The target was a Spy/CpxP family protein refolding chaperone from an unclassified Cupriavidus, possibly a single domain of it.

Target sequence: MGPDMMGGGMGPGMMGGYGEGHGMGMGAQHWARIPGMNLSDEQRAKINRIADDTRKAHCTTVGAMMDQQARLRDLYGAQKPDEAAIDDTYKTIGKLRSQMYDSTVDAHKRMEAVLTKEQQDVLHRYWR

Starting minibinder sequence: SEKKKRFIRWMKQVIKDFKDMAPVIPSFEIFFALLSGDPESALRKISEKKSIIDGLEDLLEDFERTDASIDETQAKVDRLAARWAEVLAS

Co-folded model of the target and the binder:
Amino acid sequence: MGPDMMGGGMGPGMMGGYGEGHGMGMGAQHWARIPGMNLSDEQRAKINRIADDTRKAHCTTVGAMMDQQARLRDLYGAQKPDEAAIDDTYKTIGKLRSQMYDSTVDAHKRMEAVLTKEQQDVLHRYWR
Amino acid sequence: SEKKKRFIRWMKQVIKDFKDMAPVIPSFEIFFALLSGDPESALRKISEKKSIIDGLEDLLEDFERTDASIDETQAKVDRLAARWAEVLAS
Repeated sequence: MGPDMMGGGMGPGMMGGYGEGHGMGMGAQHWARIPGMNLSDEQRAKINRIADDTRKAHCTTVGAMMDQQARLRDLYGAQKPDEAAIDDTYKTIGKLRSQMYDSTVDAHKRMEAVLTKEQQDVLHRYWR
Repeated sequence: SEKKKRFIRWMKQVIKDFKDMAPVIPSFEIFFALLSGDPESALRKISEKKSIIDGLEDLLEDFERTDASIDETQAKVDRLAARWAEVLAS
């Protein structure tokens, strides 16, 4: 629980800013005391599968980003800078970052769709 | 010294890339924890990611202040980056 600033506005009022020294800790402490949903066995299986798919997508995207970071290192180490290749690498890293955001948004939508209306109402008290 | 300057620029970019993703990944893990009722797993993953970023920043500071080897520092950066991928997979 460090006092570091971290972005926290993924839902309305759910997370504090990370940069307020300890933002992640503050937001995490609030939601960490909230009991989970009463998921049926079927709902839990569907949500766990979505989570597994999402973690796999995140891992693949980070792996690709790390490959681009290695390419960037090699380009910086060359005797003569290849500015076009460096620019292409930055553009690819940006696309991978967007892909990460898209995967996360998709996971939120898919998991929420598994819930009943009543469960969604409970969730939205803590996540907007 | 030009190689050192370029390596520093590269390290700063690595740190920026992980920081730019930091809000997104905790959002997913916290959302999942709300549904599943397992906040301790999410808190641990969030803490581990912050520790990795802090470690990268410490490596950069140390590299800037010393005659640390580029190759040895690169290996440490690679290990911290690999830990990030492991946290995502867990």

Every structure and binding outcome described here was predicted by computation, and none was measured.

The first design, F31V+A33R+K50W, was predicted to bind far more weakly than the starting binder. On the binder's first helix, F31 had rested against target H108, M111, L123 and W127, and A33 against target W31, while K50 on the second helix had no steady partner. No reliable pose emerged for the variant. Shrinking a ring and adding a bulky charge may have disrupted this largely nonpolar patch, but no single edit could be blamed.

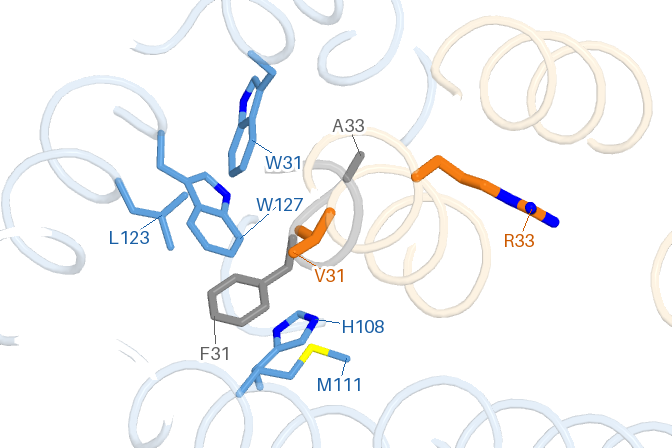
F31V and A33R near target W31, H108, M111, L123 and W127, with old side chains gray, new ones orange and target residues blue. In every panel, a dashed line is a polar contact in that particular model; a bond that most other predictions lack is treated as absent in the text.

L43I+K45E, both on the second helix, reduced predicted binding. Isoleucine kept the leucine's contact with target A28 but lost target W31. Glutamate removed the like-charge pairing of binder K45 with target R55 without forming a salt bridge, so a change that looked sensible electrostatically brought no new partner.

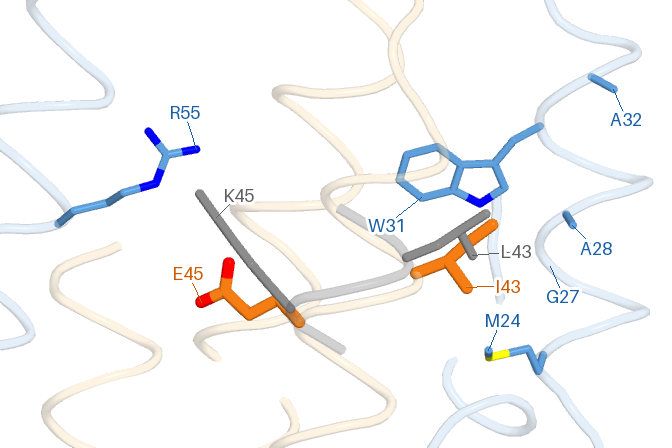
L43I and K45E near target A28, W31 and R55.

With A89T, predicted binding was essentially unchanged. Near the end of the third helix, threonine settled against target C59, which alanine had only grazed. The closer fit brought no clear benefit, and the edit was not kept.

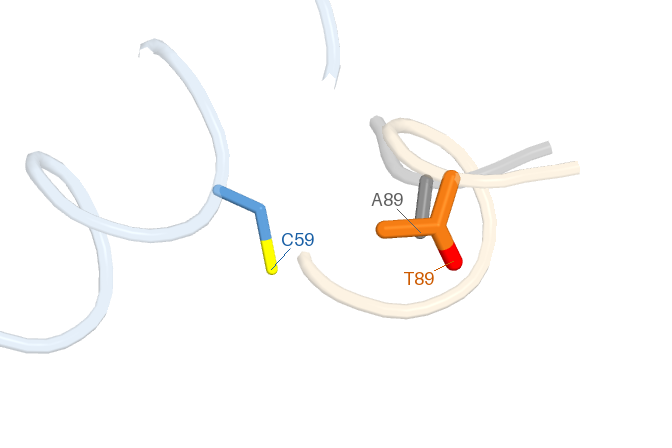
A89T beside target C59.

L43E was predicted to bind more tightly and became the working design. Glutamate touched target A28 and W31, as leucine had, so local contacts did not explain the gain. Elsewhere, binder R9 gained a hydrogen bond to target Y76, binder K50 met target Y18, and binder L88 met target C59.

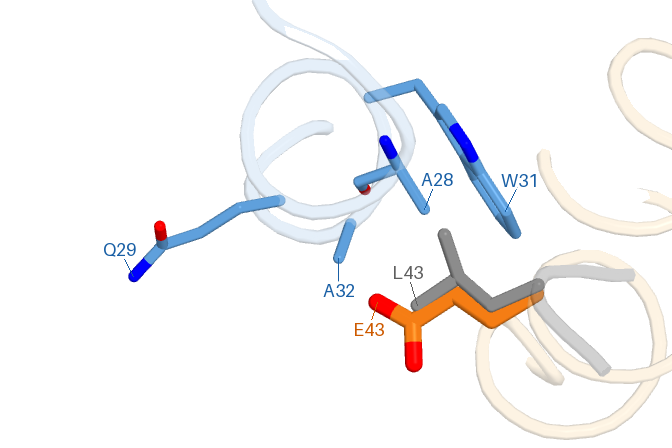
L43E near target A28, Q29, W31 and A32.

Adding D20L gave a design expected to be a weaker binder. On the first helix, aspartate had formed a salt bridge with target R97, and leucine could only lie against that arginine. Losing the charge pair may have contributed in this setting, although binder P39 and E43 also lost touch with target W31.

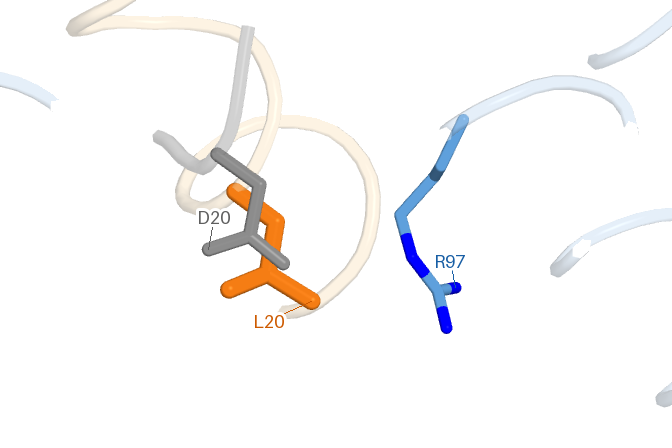
D20L beside target R97.

Predicted binding also fell with I53E. Neither side chain at this second-helix position made steady contact with the target, so the effect was probably indirect, perhaps through the binder's own packing. The hydrogen bond from binder R9 to target Y76 disappeared, as did the contact of binder K50 with target Y18.

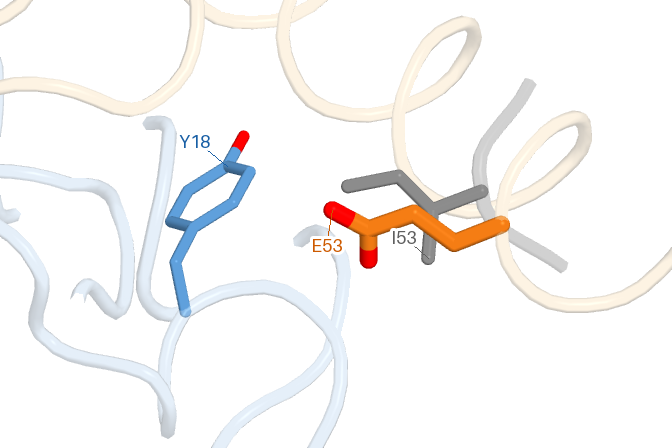
I53E with target Y18.

V24I+L88V improved predicted binding, and both edits joined the working design. The larger I24 on the first helix stayed against target M100 and Y101, though not T104 in this model. The smaller V88 on the third helix kept target H58 and V62 while giving up C59, which binder A89 now touched. Both sites stayed nonpolar, so a subtle adjustment of fit was plausible, but the contributions could not be separated.

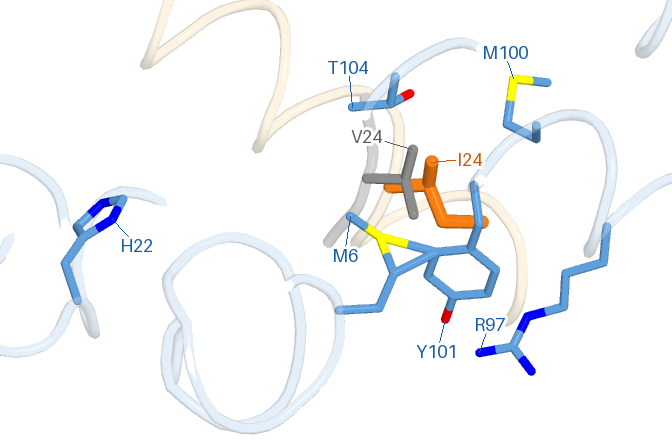
V24I near target R97, M100, Y101 and T104.

The design carrying W10F+I30S+L34A was predicted to bind more weakly. Phenylalanine retained the tryptophan's contacts with target L72, R73 and Y76, but its ring could not donate the hydrogen bond to the backbone of target Q69. Further along the first helix, S30 still touched target W31 and W127. A34 gained a backbone hydrogen bond to target I34 and met W127, but left L123 and Y126. The missing ring donor and the smaller nonpolar surface were both possible causes.

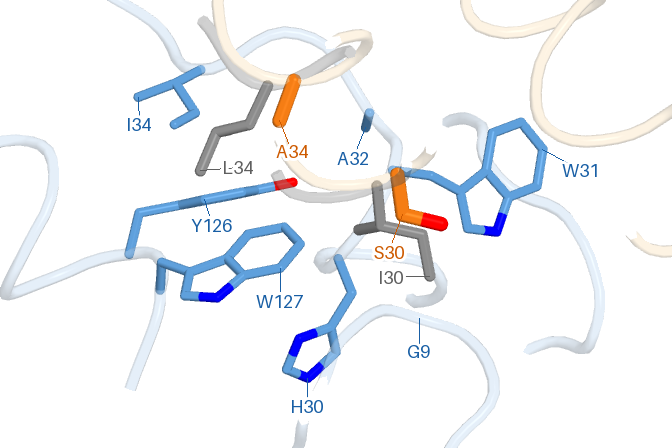
L34A and I30S near target W31, I34, Y126 and W127.

E29Q+F32L+E43F was likewise expected to be a weaker binder. Neutral glutamine lost the salt bridge to target R55. Leucine at binder position 32 kept target A51 and M111 but no longer reached I47 or R55, and F43 touched target A28 in place of W31. The pose also shifted, making the loss hard to assign to any one edit.

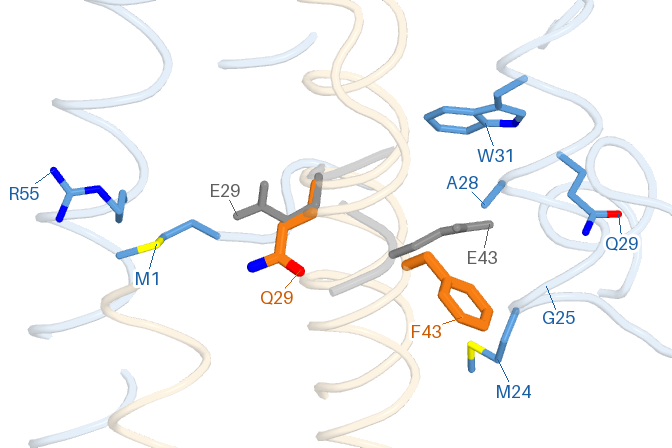
E43F and E29Q near target A28, W31 and R55.

For K19L+M21E+L35R, predicted binding was greatly reduced, and no dependable pose was found. Binder K19 had no steady partner, but M21 had nestled among target M65, R97 and M100, and L35 among target M37, I47, M111, L115 and L123. Placing charges in these mostly greasy sites probably cost the most, since charged groups shed their water reluctantly.

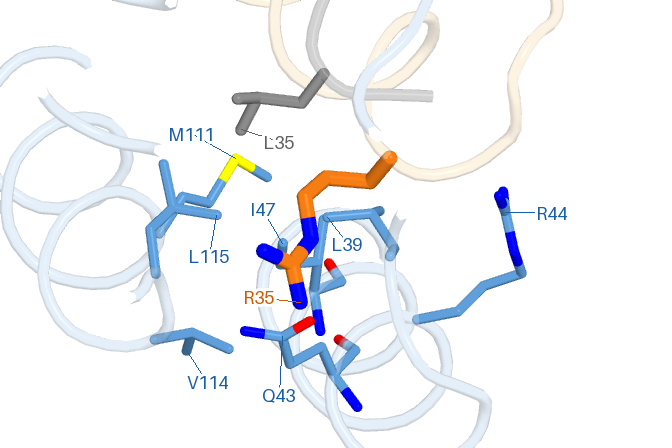
L35R, laid onto the earlier design's pose, near target I47, M111 and L115.

F31M+L34I+K49R was predicted to bind more tightly, and all three edits were carried forward. Flexible methionine kept target H108 and M111 and reached E112, moving away from L123 and W127. Binder I34 retained target I34 and L123, while R49, like the lysine before it, had no steady partner. Keeping positions 31 and 34 sizeable and nonpolar may have suited this patch, though no edit was isolated. The gain came even though binder E29 lost its salt bridge to target R55.

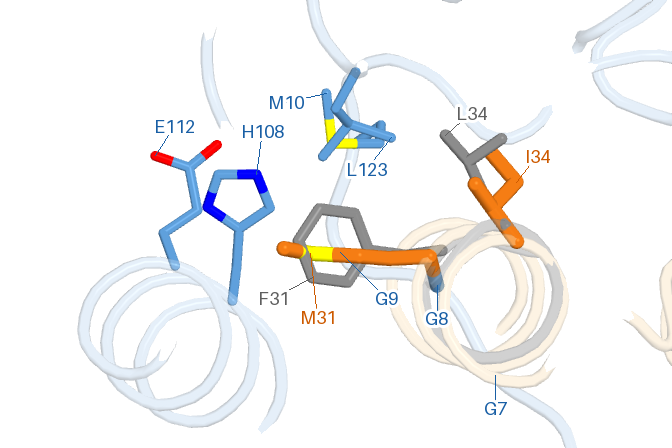
F31M and L34I near target H108, E112 and L123.

A far weaker binder was expected from I25V+E29K+I34T. Valine still touched target H58 and M100, and position 29 had no steady partner before or after. The smaller, polar T34 kept target I34 but lost L123. The pose shifted, and binder D17, F18 and M21 lost contact with target I93, M65 and L96, respectively. Less nonpolar bulk and a positive charge brought near target R55 could both have unsettled the helix.

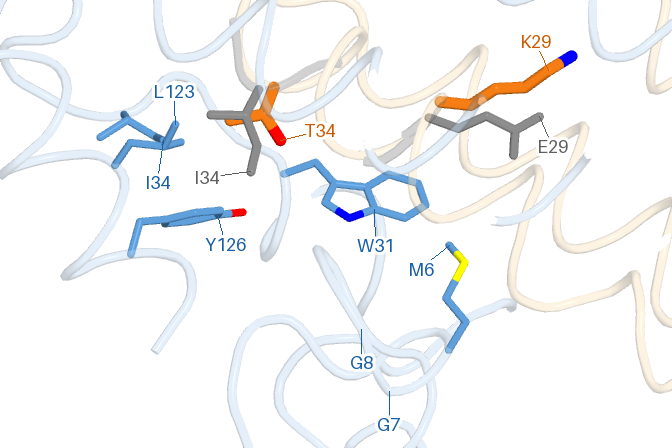
I34T and E29K near target W31, I34, L123 and Y126.

F32P on its own reduced predicted binding. Proline remained beside target A51 and M111 but could not reach I47 as the aromatic ring had. It also lacks the backbone hydrogen that a helix normally uses, which may explain why the pose moved and binder M21 left target L96 and R97.

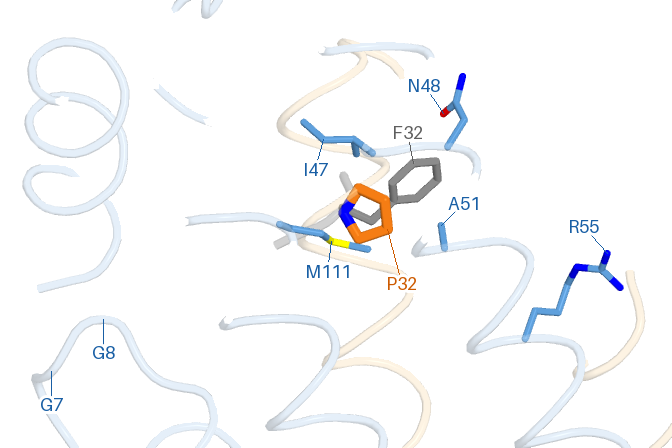
F32P near target I47, A51 and M111.

F28Q+E43L left predicted binding about the same. Glutamine on the first helix kept target T54 and M111 while losing A51 and H58, and the restored L43 touched target Q29 as well as W31. Opposing effects could have cancelled, and neither edit was kept.

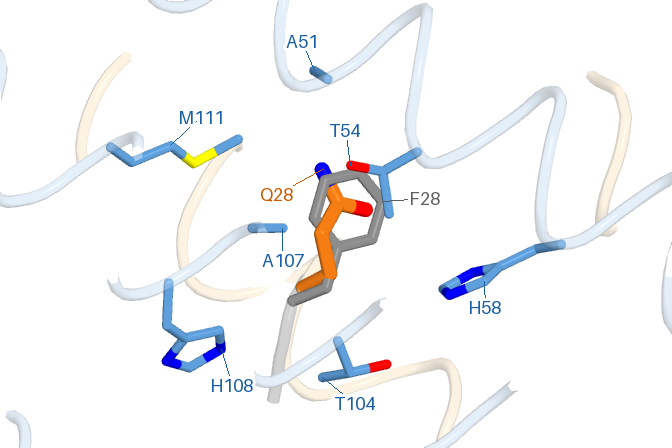
F28Q near target A51, T54, H58 and M111.

Predicted binding was also essentially unchanged by F28E alone, which was set aside. Glutamate lay against target T54, A107 and M111, giving up A51 and H58. Together with the glutamine result, this suggested that position 28 did not need a ring, despite how extensively phenylalanine touched the target.

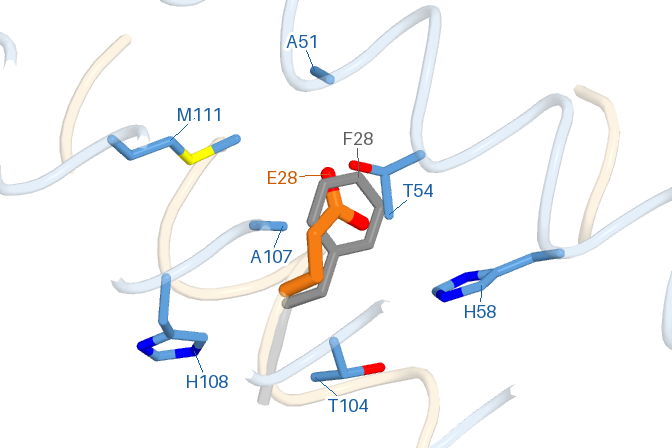
F28E near target T54, H58, A107 and M111.

The I24A design was expected to bind about as well as the working design and was not adopted. Alanine still touched target M100 and Y101, and a backbone hydrogen bond to target T104 replaced a packing contact with that residue. Bulk at position 24 therefore seemed dispensable here.

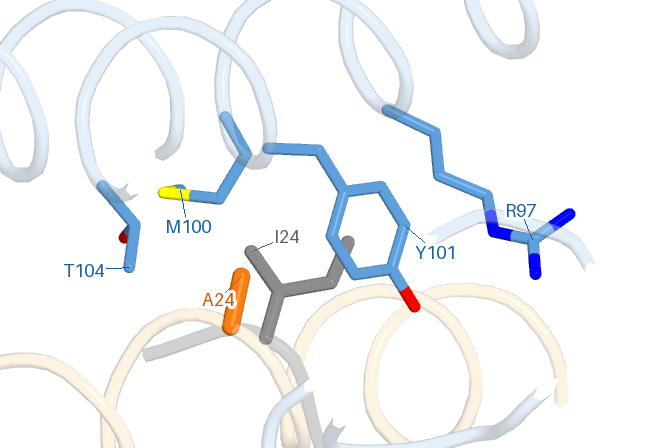
I24A near target M100, Y101 and T104.

When D20L was tried on this later working design, predicted binding was about unchanged, and aspartate was retained. Leucine again kept contact with target R97 while losing the salt bridge. The same edit had been unfavorable earlier, so the value of that charge pair appeared to depend on the rest of the interface.

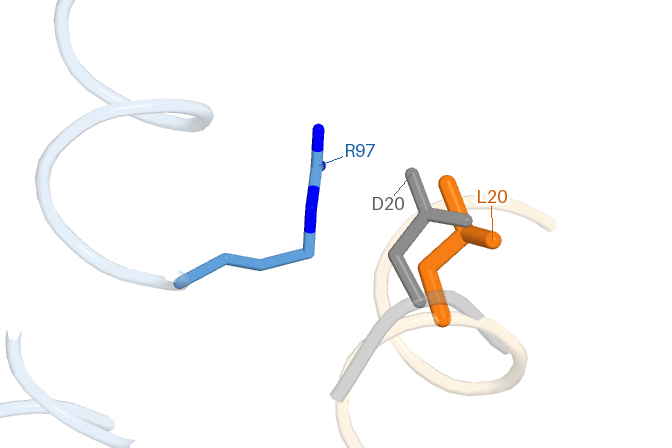
D20L beside target R97.

I25L was predicted to bind more tightly and was kept. Leucine touched the same target residues as isoleucine, H58 and M100, while binder F28 gained target A107 and binder A89 gained target C59. Moving the side-chain branch away from the backbone may have eased the fit, and leucine generally favors helices more than isoleucine does.

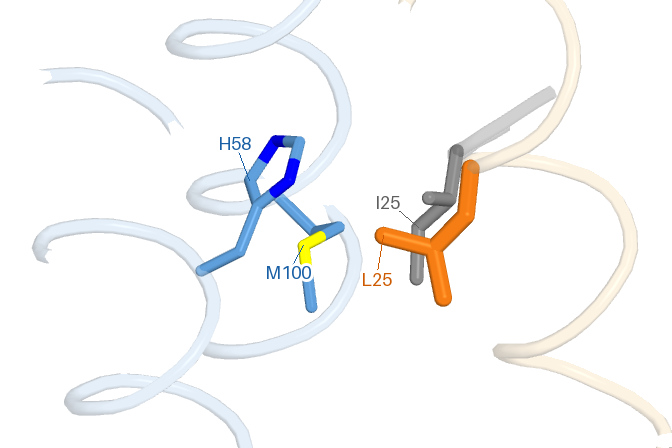
I25L beside target H58 and M100.

That design was the best overall. It carried V24I+I25L+F31M+L34I+L43E+K49R+L88V, had a confidently modelled interface, and was predicted to bind far more tightly than the starting binder.

Final sequence: SEKKKRFIRWMKQVIKDFKDMAPILPSFEIMFAILSGDPESAERKISERKSIIDGLEDLLEDFERTDASIDETQAKVDRLAARWAEVVAS

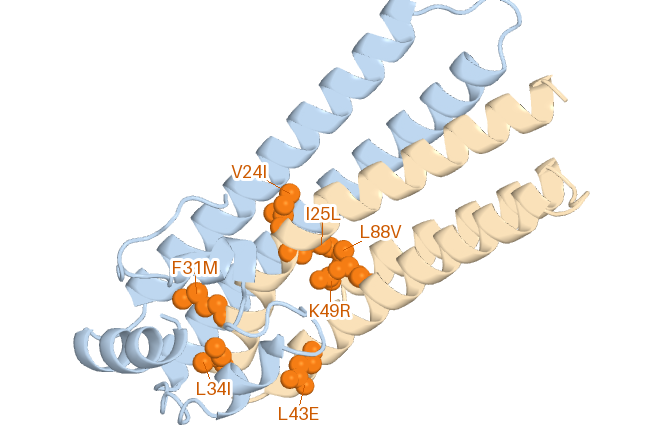
The final complex, with the target pale blue, the binder pale orange and side chains that differ from the start as orange spheres.

The predictions favored a binder whose first helix carried most of the interface through nonpolar side chains. At one end, binder W10 lay against target L72, R73 and Y76 and donated a hydrogen bond to the backbone of Q69. In the middle, binder M21 and L25 covered target M100 and its neighbors, with leucine preferred to isoleucine at 25. At the other end, binder I30, M31, F32, I34 and L35 supplied sizeable hydrophobic groups to the surface formed by target W31, I47, M111, L123 and W127. Binder W84 and V88 added nonpolar support at target V62. Glutamate was favored at binder position 43 for reasons the contacts left unclear, and aspartate at 20 was a useful partner for target R97 only in some settings. Position 24 tolerated a small side chain, and position 28 a polar one.

The predictions argued against proline at binder position 32 and glutamate at 53, even though 53 had no steady target contact. Less certainly, because those edits came in groups, they also disfavored charges at 21, 33 and 35, lysine at 29, and small or polar replacements at 30, 31 and 34.